Interviewer: The target is a DUF664 domain-containing protein from a Gemmatimonadota bacterium: MSVQGRLAAFDHIMGGARAILQAVPEDRMDWRPHEKSWTLGELATHLANIPNWTMATLGTDEFDISPADGSGAPPLTALATTEELLEAFDAAASVARAAIAAASDEDVAGPWTMLVAGEPRFTMPKEIVLRSFIMDHMIHHRAQLGVYLRMLDVPVPQLFGPTADFPDM

The starting nanobody is: EVQLVESGGGVVQPGGSLRLSCAASGFTGDAPMDYWYRQAAGIERELIASIDIFGGKEYVDSVKGRFTISRDNSENTMYLQMNSLRAEDTGLYYCATIAWIKEQLREVWGQGTLVTVSS

This is the structural model for those sequences.
């Protein structure tokens, strides 16, 4: 897939994700459909955060999830407001888009390795990581969030065309 | 929180077989990778088998053809089938997974199950 194809797919996925995040009812952030499921806030925050992994994928050939020096991103708890969700998502998506735009076909064919405390755990082509752990992952969770919104009686925005709430294209 | 519990270890004669199980609780599953390690006396913990989210499997040379990793997503359980066991396979066997915890990927370990191959 060319750079232009990757950008087109990314833009389409991120547009749908943004629309559904904007619909999140912030007064219901602690609601969950089942005790084994994430809360609305946790799911929405997870969706907003996924694009941040794009730079960890495209910007280096390795990423250590438990570096020996204790450096690493702090845990992220569920965001409390829709404004916080959109701000986090927009910042993450902007950085991710720039990384995708800068990555050649040769770059994305190259290997990426996840480390734990300096030790390799798995290696995959960057394009597989980008497609699977970022793009497909976004589609999976934004579809999941659409079901949450339906259960909460919130209108479900169009993602792949009309919904019951928005029947016209 | 994610928890892993191994079972199925025990004492077996050379040439015998064992099936180890690793049951996971406390997560709904975006784990990209599951694996088995072993630790023999006086040796550092060794990665021996892995299975990725697509079902791709990898093995260290010393167990290829004898051990098979598998996963049952409906039971949230991973297995290690160990055949043609040798004395050098004796050790503690640990399962591990990489799981999403508070928006970070973290490695989670079981406590281990002992396998003893004795003549």
């Amino acid at each position: 897939m060319s750079v232009q194809g990757r950008l087109a797919a990314f833009d389409h996925i991120m547009g749908g994700a943004r629309a559904i995040l904007q619909a999140v009812p912030e007064d219901r952030m602690d609601w969950r459909p089942h005790e084994k499921s994430w809360t609305l806030g946790e799911l929405a925050t997870h969706l907003a955060n996924i694009p941040n992994w794009t730079m960890a994928t495209l910007g280096t050939d390795e990423f250590d999830i438990s570096p020996a020096d204790g450096s690493g991103a702090p845990p992220l708890t569920a965001l409390a407001t829709t404004e916080e969700l959109l701000e986090a998502f927009d910042a993450a998506a902007s950085v991710a888009r720039a990384a995708i735009a800068a990555a050649s076909d040769e770059d994305v064919a190259g290997p990426w390795t996840m480390l734990v405390a300096g030790e390799p755990r798995f290696t995959m082509p960057k394009e597989i990581v980008l497609r699977s752990f970022i793009m497909d992952h976004m589609i999976h969770h934004r579809a999941q969030l659409g079901v949450y919104l339906r259960m909460l009686d919130v209108p479900v925005p169009q993602l792949f065309g009309p919904t019951a709430d928005f029947p016209d294209m | 929180e994610v928890q892993l519990v191994e079972s199925g270890g025990g004492v077996v004669q050379p040439g015998g077989s064992l099936r180890l199980s690793c049951a996971a609780s406390g997560f709904t599953g975006d784990a990209p990778m599951d694996y088995w390690y072993r630790q023999a006396a006086g040796i550092e913990r060794e990665l021996i088998a892995s299975i990725d989210i697509f079902g791709g499997k990898e093995y260290v040379d010393s167990v290829k053809g004898r051990f098979t990793i598998s996963r049952d997503n409906s039971e949230n359980t991973m297995y290690l089938q160990m055949n043609s066991l040798r004395a050098e396979d004796t050790g503690l066997y640990y399962c591990a997974t990489i799981a999403w915890i508070k928006e970070q990927l973290r490695e989670v370990w079981g406590q281990g199950t002992l396998v003893t191959v004795s003549s």

Designer: All structures and binding outcomes here are computed predictions, not assay measurements.

Interviewer: Numbering each chain sequentially, what do K102G and E103L do in the binder's CDR3?

Designer: This variant is predicted to bind better and becomes the parent. The start has no reliable placement on the target, but now L103 rests against target residues E42, T45, H46, L76, T77 and A78, while G102 grazes the target's W38. Removing a negative charge near E42 may help, though neither swap is isolated.

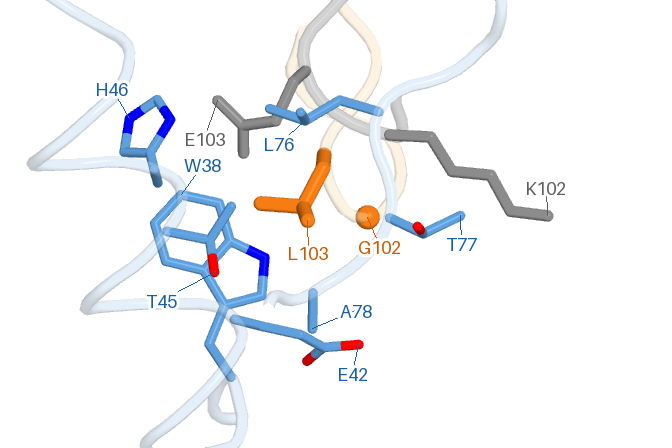
E103L and K102G near target W38, E42, H46 and L76, with old side chains gray, new ones orange and target residues blue. In every panel, a dashed line is a polar contact in that particular model; the text goes by what most predictions agree on, which may be fewer bonds.

Interviewer: What about D30P in CDR1 with L105Q in CDR3?

Designer: Predicted affinity decreases sharply. In the parent, D30 brushes target histidines H137, H140 and H141, and L105 sits against the target's hydrophobic W53, I65 and M114. The variant cannot be placed with confidence. Proline may constrain its loop, and glutamine may be too polar for that greasy patch.

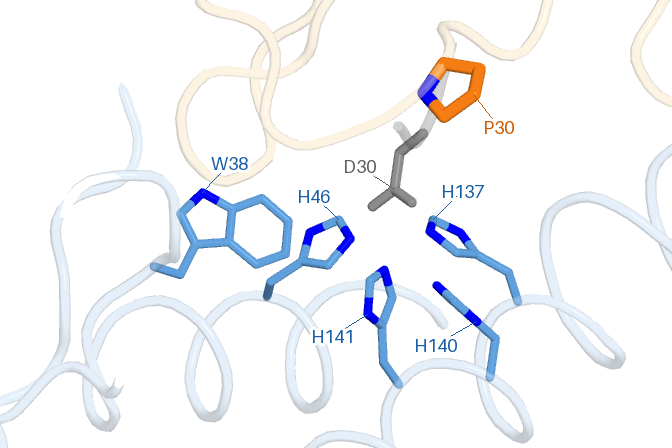
D30P overlaid on the parent's pose, near target H137, H140 and H141.

Interviewer: And P32K in CDR1 with L105I?

Designer: That pair comes out far behind in the prediction, with no dependable pose. The parent's P32 leans on target F133, probably a poor neighbour for a charged lysine. Isoleucine keeps position 105 hydrophobic but branches closer to the backbone, so shape could matter too.

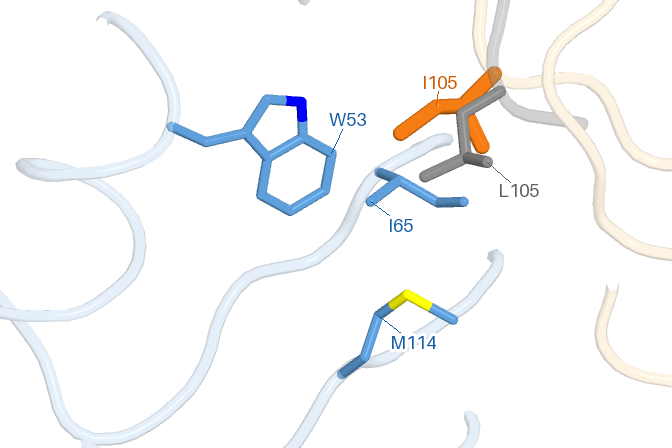
L105I with target W53, I65 and M114.

Interviewer: How do W100F and L105V, both in CDR3, fare?

Designer: They are predicted to diminish binding. The parent's W100 lies against target W38, H46 and H137, whereas the variant's placement is uncertain. Both swaps keep hydrophobic character but shrink the side chain, which may leave space unfilled.

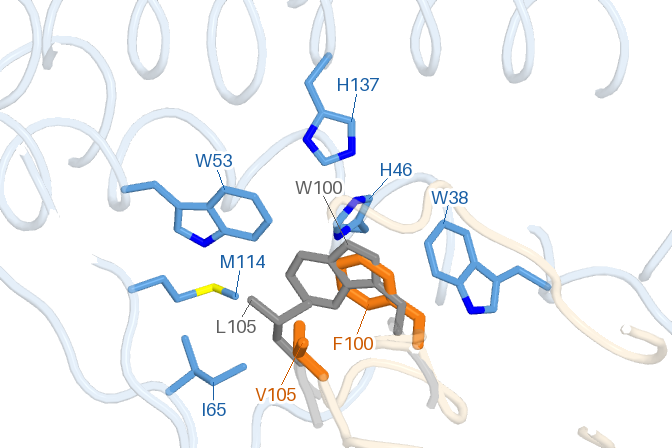
W100F and L105V among target W38, H46, W53, I65, M114 and H137.

Interviewer: What happens with D30L and G102F?

Designer: The variant is predicted to bind far worse, and no convincing complex emerges. Leucine removes a carboxylate beside the target's histidines, while phenylalanine adds bulk where glycine only skims target W38. Either could be responsible.

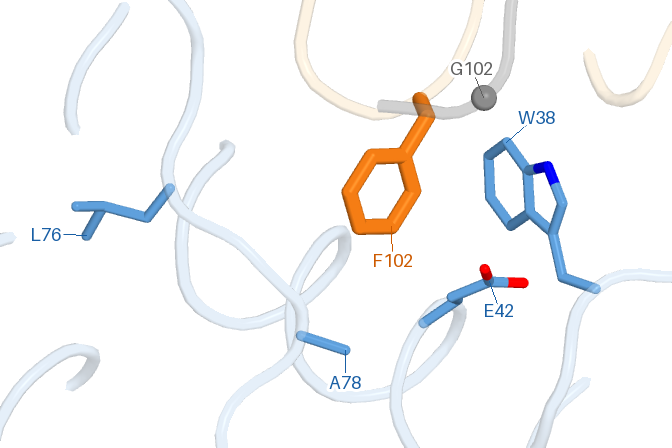
G102F near target W38, E42, L76 and A78.

Interviewer: And D30Y alone?

Designer: Predicted affinity decreases steeply, again without a trustworthy pose. This single swap shows that position 30 matters despite its light contacts. The target's histidine cluster plausibly suits a small acidic group better than a large aromatic ring.

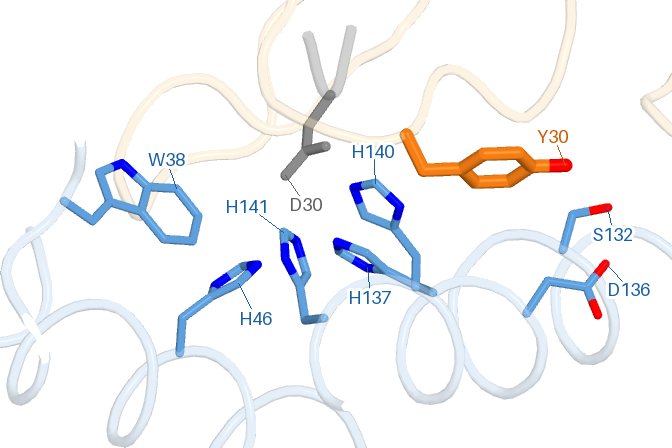
D30Y near target H46, H137, H140 and H141.

Interviewer: What does P32L do?

Designer: It is predicted to boost binding and is carried forward. Leucine meets target F133 as proline does, and the binder's T28 gains a backbone hydrogen bond to target W38. Replacing the rigid proline may let CDR1 settle differently while keeping a hydrophobic contact.

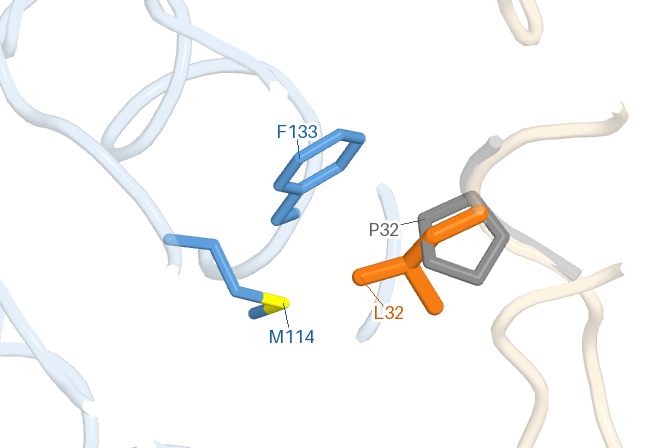
P32L beside target M114 and F133.

Interviewer: How about L103W?

Designer: It comes out behind the new parent in the prediction. Tryptophan keeps much of leucine's patch on the target and reaches P75, but gives up W38 and E42. Hydrogen bonds also disappear from binder T28 to target W38 and from binder Q104 to the backbone of target L76. The larger ring may displace its neighbours.

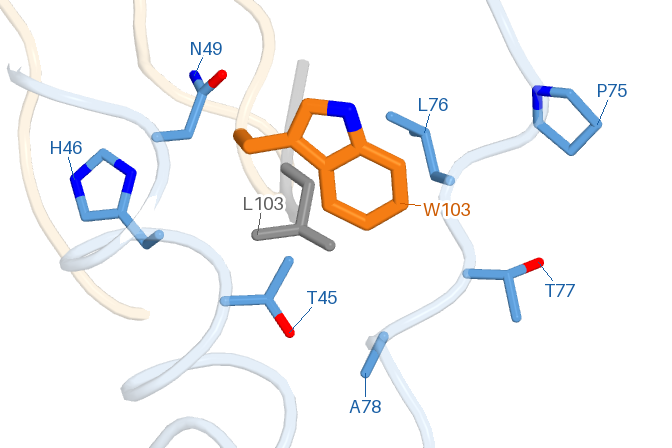
L103W with target T45, H46, P75 and L76.

Interviewer: And L103Q?

Designer: Predicted affinity is essentially unchanged, so the parent keeps leucine. Glutamine covers less of the target, touching T45, H46 and L76, but hydrogen-bonds to the backbone of E42 and H46. Elsewhere, binder F54 picks up target M124, and binder Q104 loses its bond to L76. Polar bonding appears to offset lost packing, so this position need not be hydrophobic.

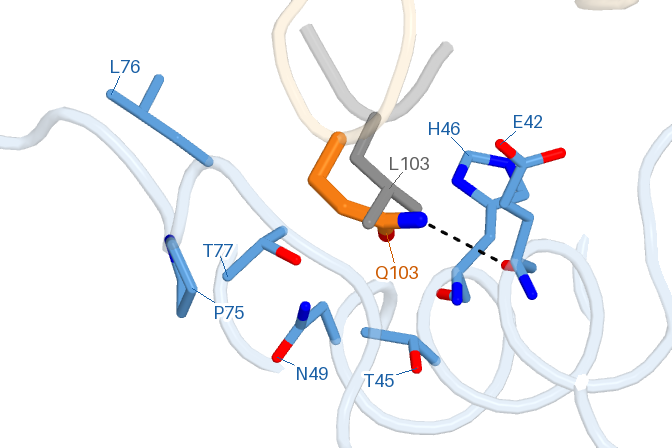
L103Q with target E42, T45, H46 and L76.

Interviewer: What comes of L105T with E107H in CDR3?

Designer: Together they are predicted to diminish binding greatly, leaving the pose unresolved. The parent's E107 contacts target V116 and forms a salt bridge with target R121, which a mostly neutral histidine is unlikely to replace. Threonine is also smaller and more polar than leucine, probably a poor match for the target's W53, I65 and M114.

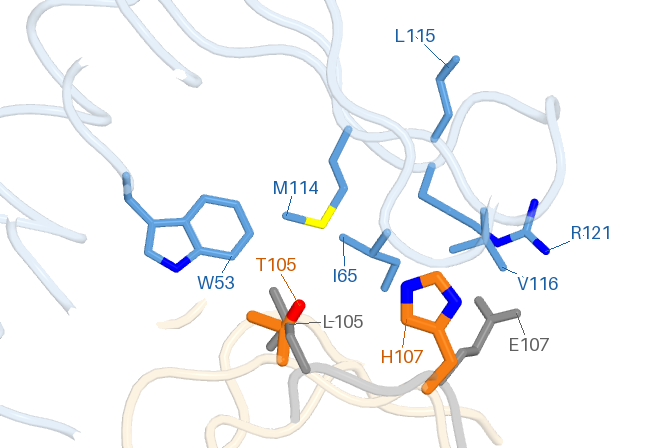
L105T and E107H overlaid on the parent's pose, near target W53, I65, M114, V116 and R121.

Interviewer: What about G29I in CDR1 with W100S?

Designer: This variant is predicted to bind worse. I29 makes fuller contact with target W38 than glycine does, and binder D30 gains a hydrogen bond to target H46. But where this parent's W100 presses on target H46, W53 and H137, serine only brushes W38 and H46. Binder Q104 also loses its bond to L76. Losing the large ring probably outweighs the gains.

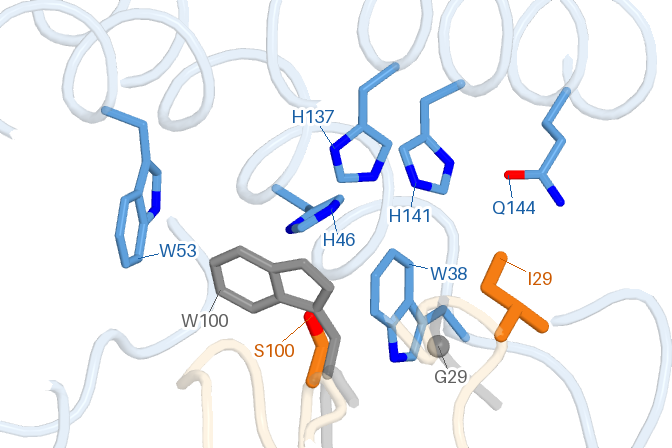
W100S and G29I near target W38, H46, W53 and H137.

Interviewer: And T28I in CDR1 with Q104G in CDR3?

Designer: Predicted affinity increases, and both swaps join the parent. Yet neither new residue holds a steady contact. T28's contact with target K36 and its bond to W38 are gone, as are Q104's contact with target P75 and its bond to L76. Instead, binder F27 settles onto target K36, S37 and W38. That rearrangement may be the benefit, since the swapped residues' own contacts don't explain it.

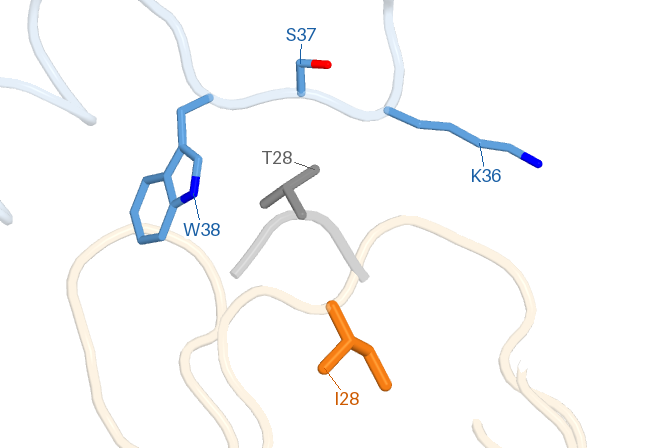
T28I beside target K36, S37 and W38.

Interviewer: How does F54N in CDR2 fare with L103G?

Designer: The pair comes out behind in the prediction. F54 lies against target M124, I128 and S132, whereas asparagine offers just a hydrogen bond to S132. Glycine trades leucine's broad contact for a bond between its backbone and that of target L76. Here the new hydrogen bonds seem not to repay the lost packing.

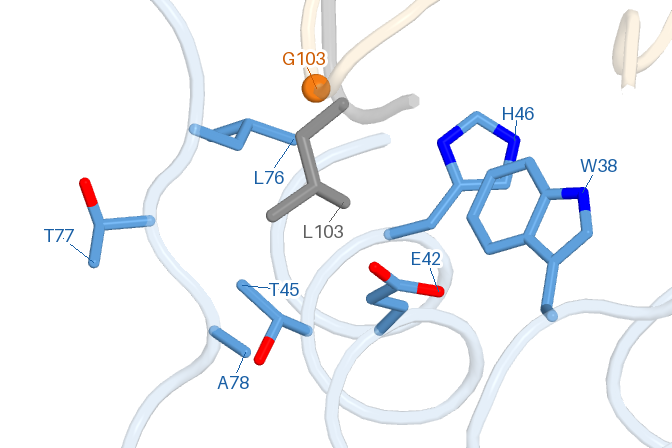
L103G near target E42, T45, H46 and L76.

Interviewer: What about L32I with D52L in CDR2?

Designer: They are predicted to boost binding, giving a new parent. I32 keeps target F133 and adds M114 and F122. L52 keeps aspartate's contact with target M124 and also reaches F122. Binder M33 now contacts target R121, Y35 hydrogen-bonds to it, and F54 gains F122, although binder I53 leaves F133 and F54 leaves I128. Covering this hydrophobic surface with uncharged side chains is a likely benefit, but the credit belongs to the pair.

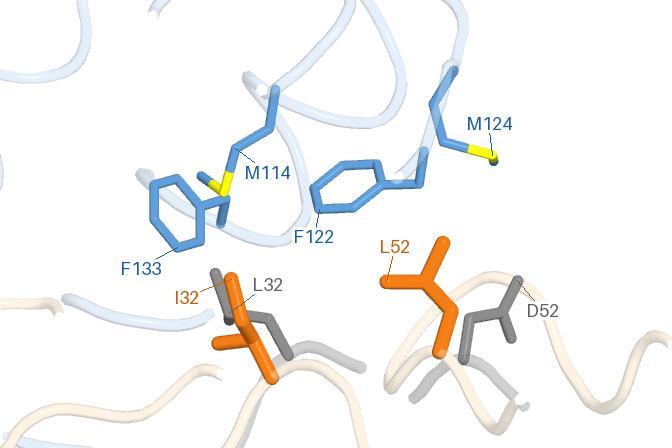
L32I and D52L with target M114, F122, M124 and F133.

Interviewer: And D30N with I32M?

Designer: That variant is predicted to bind far worse, so the parent stands. The parent's D30 hydrogen-bonds to target H46, H137 and H141, while asparagine merely skims H137, H140 and H141. Methionine keeps isoleucine's partners, though binder L52 loses target M124 and binder F54 loses F122. Asparagine is close to aspartate in size, so the missing charge is a suspect, but methionine may contribute.

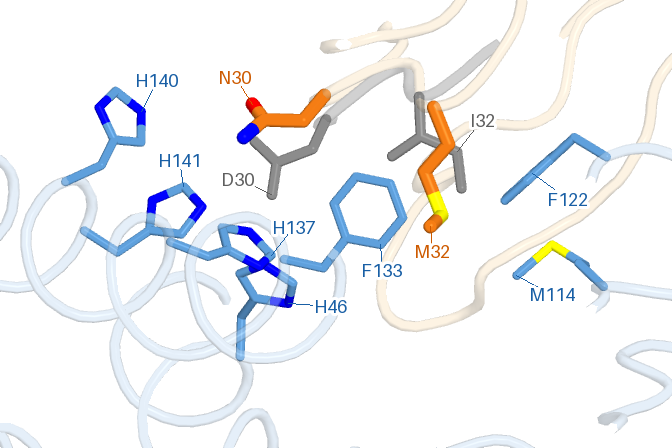
D30N and I32M near target H46, M114, F122, F133, H137 and H141.

Interviewer: Which design ranks highest overall?

Designer: The one carrying T28I, P32I, D52L, K102G, E103L and Q104G. It is predicted to bind far better than the start, with a confidently modelled interface: EVQLVESGGGVVQPGGSLRLSCAASGFIGDAIMDYWYRQAAGIERELIASILIFGGKEYVDSVKGRFTISRDNSENTMYLQMNSLRAEDTGLYYCATIAWIGLGLREVWGQGTLVTVSS

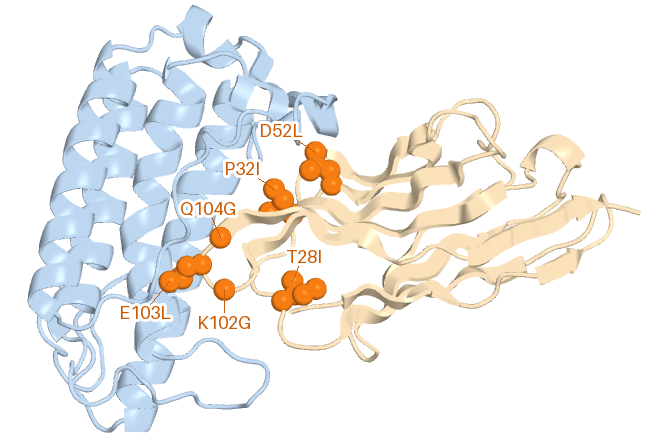
The whole final complex, with the target pale blue, the binder pale orange and side chains that differ from the start as orange spheres.

Interviewer: What does this target want from a binder?

Designer: The predictions favor aspartate at binder position 30, facing the target's histidines, and tryptophan at 100, against target W38, H46, W53, F133 and H137. They favor hydrophobic side chains at 32, 52 and 54 over the target's M114, F122, M124 and F133, and leucine at 105 against W53, I65 and M114. Position 103 accepts a medium-sized leucine or glutamine. Binder F27 covers the target's K36 to W38 loop, while binder E107, Y35 and framework Y37 engage target R121 through charge and hydrogen bonds.

They disfavor tyrosine at 30 and tryptophan at 103. Paired swaps also caution, less decisively, against other replacements of D30 or L105, lysine at 32, bulk at 102, losing the charge at 107, and cutting 54, 100 or 103 down to a small residue.